# Side-chain preferences of an antibody Fv against an HxlR-family regulator

A tyrosine on a helix, offering both an aromatic face and a hydroxyl group, is the most distinctive residue of the site examined here. It belongs to an HxlR-family transcriptional regulator from Bacteroidota, and the binder is an antibody Fv.

Target sequence: MKQEAAYVCTVKDQEDLKYLQDTLYVISGKWRPQVMVAIYNGNHRYREIAKSIPGITFRMLSKELKEMEMNKLILREQDPDFPKTVTYNLTEYCASLYPLIQTMVKWAKSHREALK

Starting design: VH: QVQLVESGGGVVRPGRSLRLSCAASGFTFKDHSMNWVRQAPGKGLEWVAYIIANANITYYRDSVKGRFTISRDDSKNTLYLQMNSLRTEDTAVYYCARPPKVRPLGGKKIVDSAVWGLGTTVTVSS VL: DIVMTQSPLSLSVTPGEPASISCRSSQSLLLLGRHSLLDWYLQKPGHSPQLLIYLASNRDSGVPDRFSGSGSGTEYTLKISRVEAEDVGVYYCMQTLQPPFTFGQGTKLEIK

All structures and binding effects described here come from computation, not measurement. Numbering runs sequentially along each chain. Binder residues are marked heavy or light, while unmarked residues, such as that tyrosine, Y40, belong to the target.

## 1. Light L37->Y

The first mutant replaces a CDR-L1 leucine with tyrosine. The starting design cannot be placed reliably on the target, so the leucine's contacts are unknown. The mutation produces far tighter predicted binding, and the mutant becomes the current lead. Light Y37 rests against Y40 and hydrogen-bonds to it, a pairing that plausibly anchors the loop as a leucine side chain cannot.

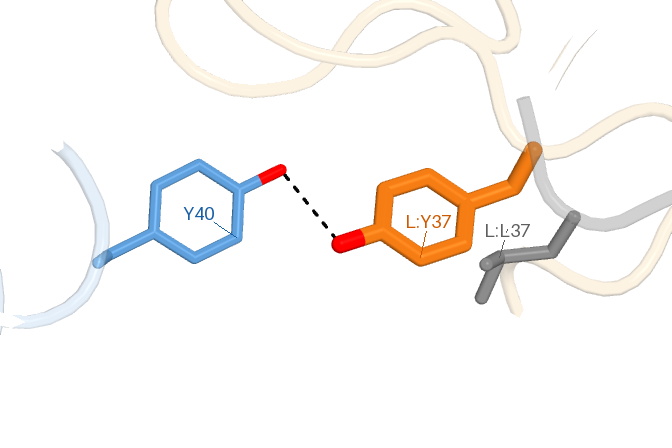
Light L37->Y beside Y40, with the old side chain gray, the new one orange and the target's residues blue. These views use one predicted model apiece and draw its polar contacts as dashes; some don't hold up in repeat predictions, and the text doesn't count them.

## 2. Heavy L105->K

Lysine replaces a CDR-H3 leucine that lies against E77 and D79. This seems to hurt predicted binding severely, and the leucine stays. No dependable pose remains to inspect. Although lysine looks complementary to two acidic residues, nonpolar contact with their side-chain carbons may matter more.

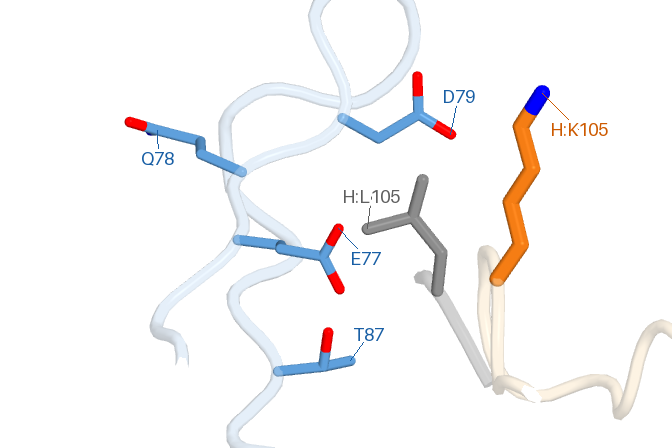
Heavy L105->K with E77, Q78, D79 and T87.

## 3. Heavy I57->Y

In CDR-H2, an isoleucine touching Y93 and S96 becomes tyrosine. The mutation renders the Fv a weaker predicted binder and is dropped. The tyrosine contacts and hydrogen-bonds to Y93 but leaves S96. Elsewhere, light L31 gains a backbone hydrogen bond to Y40, while heavy R103 loses its packing against E77. The larger ring may shift the Fv at a cost the new bonds do not repay.

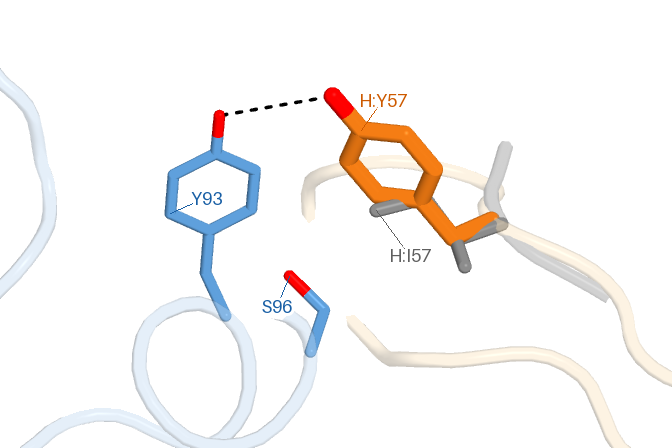
Heavy I57->Y with Y93 and S96.

## 4. Heavy G106->E

Glutamate replaces a CDR-H3 glycine whose backbone hydrogen-bonds to R45 and T87. With it in place, the target is expected to be engaged less well than by the current lead, so glycine remains. The glutamate touches P80, but both bonds disappear. Heavy R103 also loses its packing and salt bridge with E77, and heavy P104 its backbone bond to N89, although light L31 gains contact with Y98. Glycine probably permits a close approach that neighbouring contacts depend on.

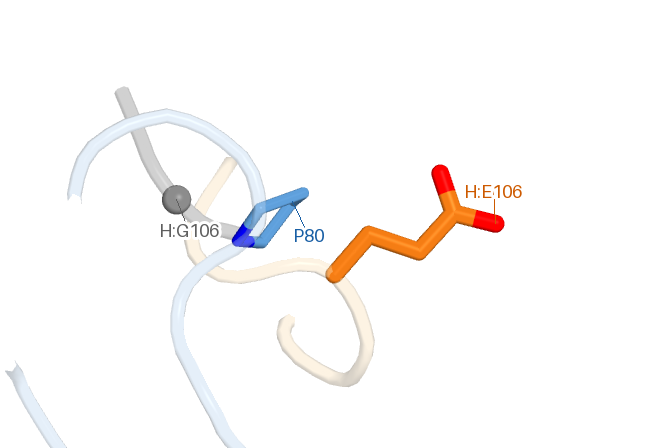
Heavy G106->E with P80, the old binder laid onto the new pose.

## 5. Heavy P104->Y

This CDR-H3 proline, changed here to tyrosine, sits against H44 and makes a backbone hydrogen bond to N89. The mutant is predicted to bind more avidly than the current lead and takes its place. Tyrosine keeps both interactions, while light L31 gains a backbone bond to Y40 and contact with Y98. The unchanged local contacts do not explain the gain, though releasing proline's backbone constraint may let the Fv settle better.

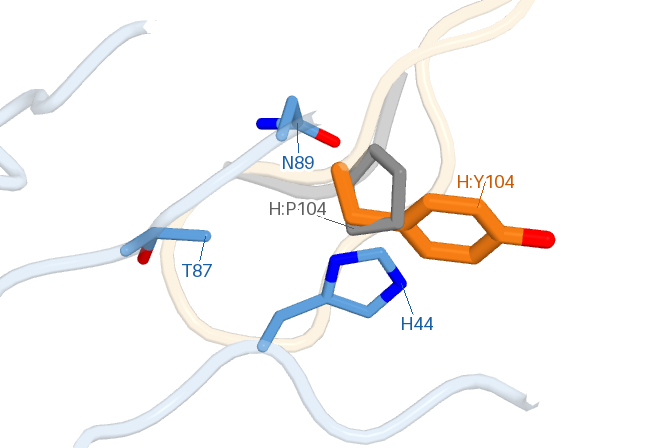
Heavy P104->Y with H44, T87 and N89.

## 6. Light L31->I

Isoleucine replaces the CDR-L1 leucine that now touches Y40 and Y98 and bonds to Y40 through its backbone. The result is tighter computed binding, and the mutation is carried forward. Isoleucine still meets both rings, but the backbone bond is lost, as is the contact of light Q98 with Y98. These losses do not account for an improvement; branching nearer the backbone may simply suit the space better.

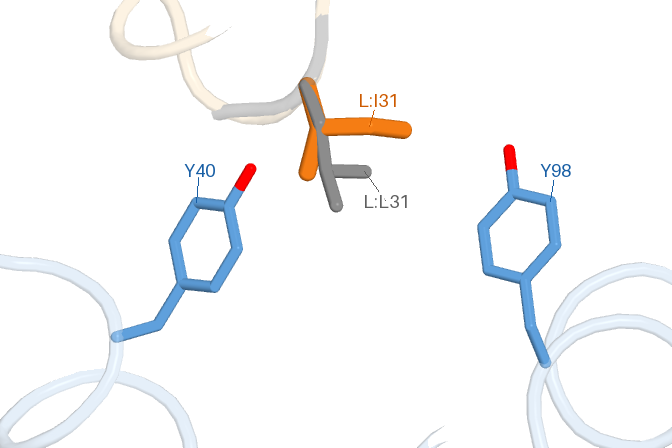
Light L31->I with Y40 and Y98.

## 7. Heavy I57->V

Heavy I57, which touches Y93 in the current lead, is shortened to valine. The change seems neutral for predicted binding and is not adopted. Valine preserves the contact, while heavy I52 trades S96 for Y93. Given the earlier tyrosine result, a compact aliphatic side chain appears to suit this position.

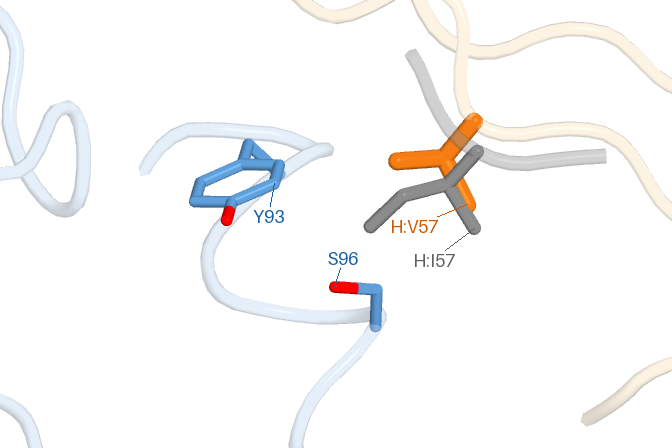
Heavy I57->V with Y93 and S96.

## 8. Heavy I52->T

Threonine replaces a CDR-H2 isoleucine lying against E92 and S96. This lowers the Fv's modelled affinity, and isoleucine is retained. Threonine only grazes S96, although light Q98 regains contact with Y98. The smaller, more polar side chain probably covers too little of the helix.

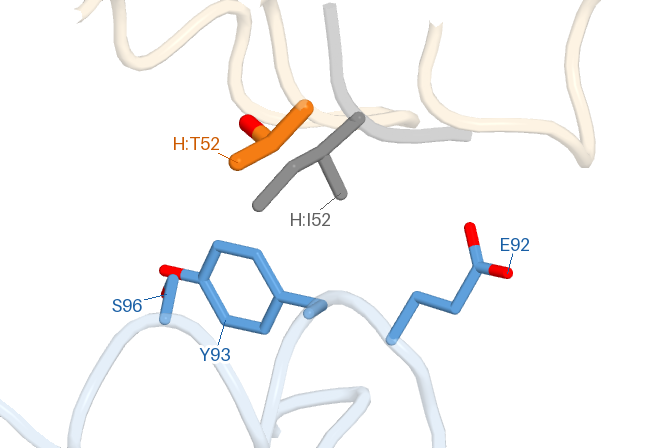
Heavy I52->T with E92, Y93 and S96.

## 9. Heavy Y104->T

The tyrosine that contacts H44 and bonds through its backbone to N89 becomes threonine. With this mutation, the target is predicted to be engaged about as well as by the current lead, which stands. Threonine keeps both interactions, adds a hydrogen bond to H44 and touches T87. An aromatic ring therefore seems unnecessary here.

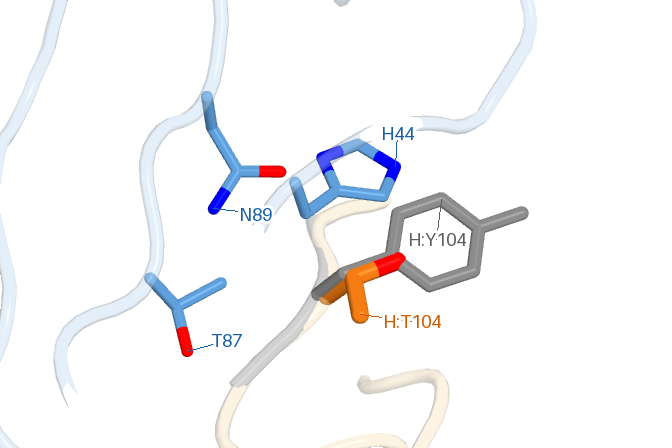
Heavy Y104->T with H44, T87 and N89.

## 10. Heavy K108->N

Asparagine replaces a CDR-H3 lysine that forms a salt bridge with D81. The mutant is expected to bind about as well as the current lead, and lysine stays. Asparagine makes no persistent target contact. The bridge apparently contributes little, perhaps because pairing the charges barely offsets the cost of removing their water.

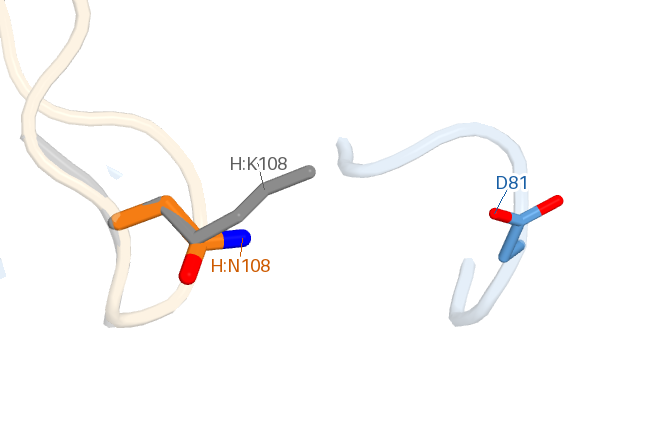
Heavy K108->N with D81.

## 11. Heavy Y104->Q

Heavy Y104, still against H44 and bonded to N89, now becomes glutamine. This leaves predicted binding essentially unaltered, and tyrosine is kept. Glutamine maintains both interactions and also reaches T87. That three dissimilar residues perform alike suggests the earlier gain comes mainly from removing proline.

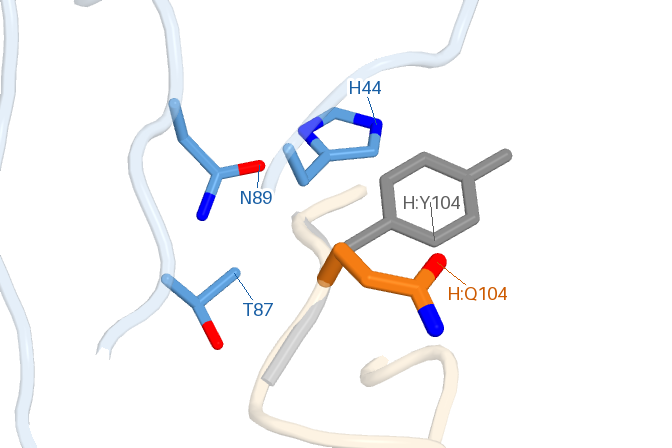
Heavy Y104->Q with H44, T87 and N89.

## 12. Light I31->M

Methionine replaces the isoleucine contacting Y40 and Y98. Computed binding appears to suffer greatly, so the mutation is discarded. Methionine touches both tyrosines and restores the backbone bond to Y40. However, heavy S33 loses its backbone bond to E92, heavy I52 leaves S96, and light L32 leaves V37. The longer, more flexible side chain may disturb the seating of both chains.

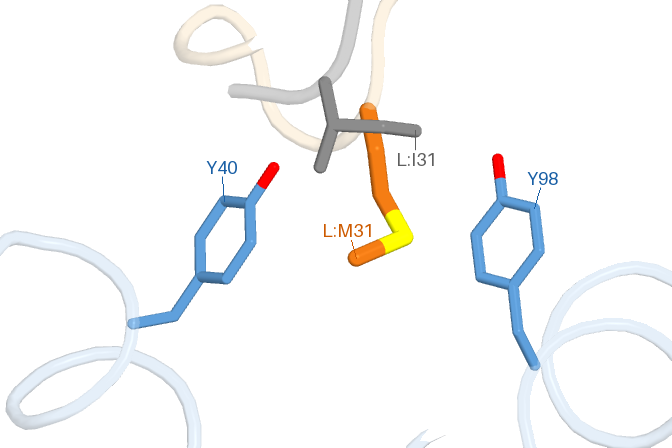
Light I31->M with Y40 and Y98.

## 13. Heavy L105->D

The leucine against E77 and D79 becomes aspartate. The mutation makes the Fv a less potent binder in the prediction and is set aside. Aspartate brings a like charge close to E77, and the backbone bond to T87 passes from heavy G106 to heavy Y104. Repulsion probably contributes, but since lysine also fares poorly, the likely shared cause is loss of leucine's nonpolar packing.

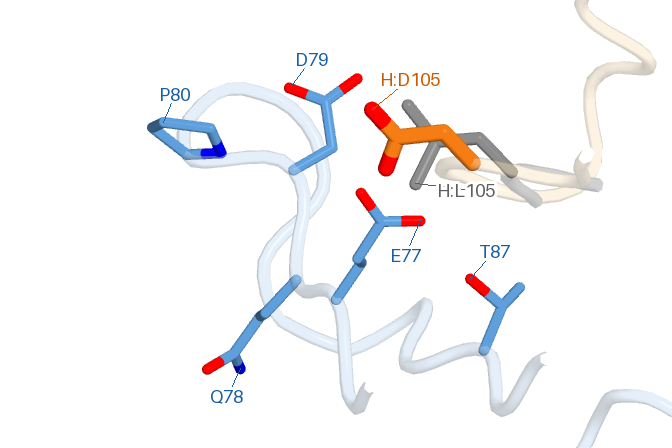
Heavy L105->D with E77, Q78, D79, P80 and T87.

## 14. Light R34->G

Glycine replaces a CDR-L1 arginine that lies along Y40 and N41 and hydrogen-bonds to their backbones. The mutant is predicted to bind less avidly than the current lead, so arginine remains. Glycine scarcely reaches Y40, and a new backbone bond from light H35 to Y40 apparently cannot compensate. Arginine's reach and hydrogen-bond donors probably suit this end of the helix.

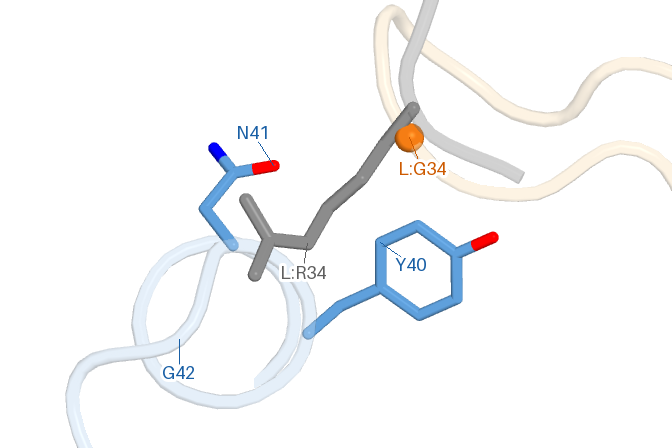
Light R34->G with Y40, N41 and G42.

## What the target favors

The best design overall combines light L37->Y, heavy P104->Y and light L31->I. It has a confidently modelled interface and is predicted to bind far better than the start.

Final design: VH: QVQLVESGGGVVRPGRSLRLSCAASGFTFKDHSMNWVRQAPGKGLEWVAYIIANANITYYRDSVKGRFTISRDDSKNTLYLQMNSLRTEDTAVYYCARPPKVRYLGGKKIVDSAVWGLGTTVTVSS VL: DIVMTQSPLSLSVTPGEPASISCRSSQSLLILGRHSYLDWYLQKPGHSPQLLIYLASNRDSGVPDRFSGSGSGTEYTLKISRVEAEDVGVYYCMQTLQPPFTFGQGTKLEIK

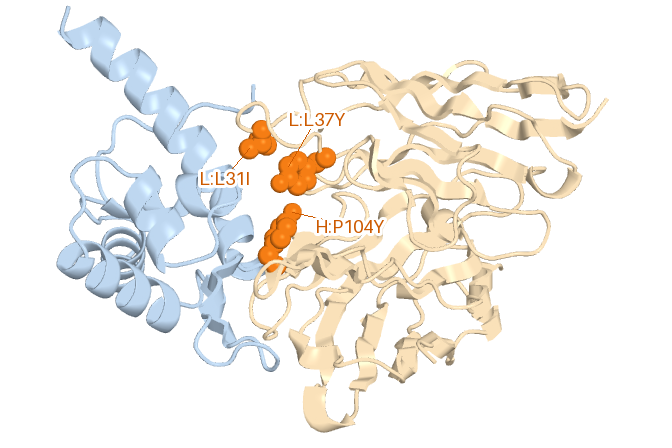
The whole final complex, with the target pale blue, the binder pale orange and side chains that differ from the start as orange spheres.

The predictions favor a light chain that surrounds Y40. This calls for tyrosine at light 37 and arginine at light 34, each supplying packing and hydrogen bonding, and for isoleucine rather than leucine or methionine at light 31, spanning Y40 and Y98. Against E92, Y93 and S96, they favor branched aliphatic residues: isoleucine over threonine at heavy 52, and isoleucine or valine over tyrosine at heavy 57.

In CDR-H3, the preferred residues are leucine at heavy 105 and glycine at heavy 106. Heavy 104 accepts tyrosine, threonine or glutamine, and the salt bridge from heavy 108 appears dispensable. The choices to avoid in this loop, according to the predictions, are proline at heavy 104, glutamate at heavy 106 and a charge of either sign at heavy 105, however inviting its acidic neighbours make a lysine look.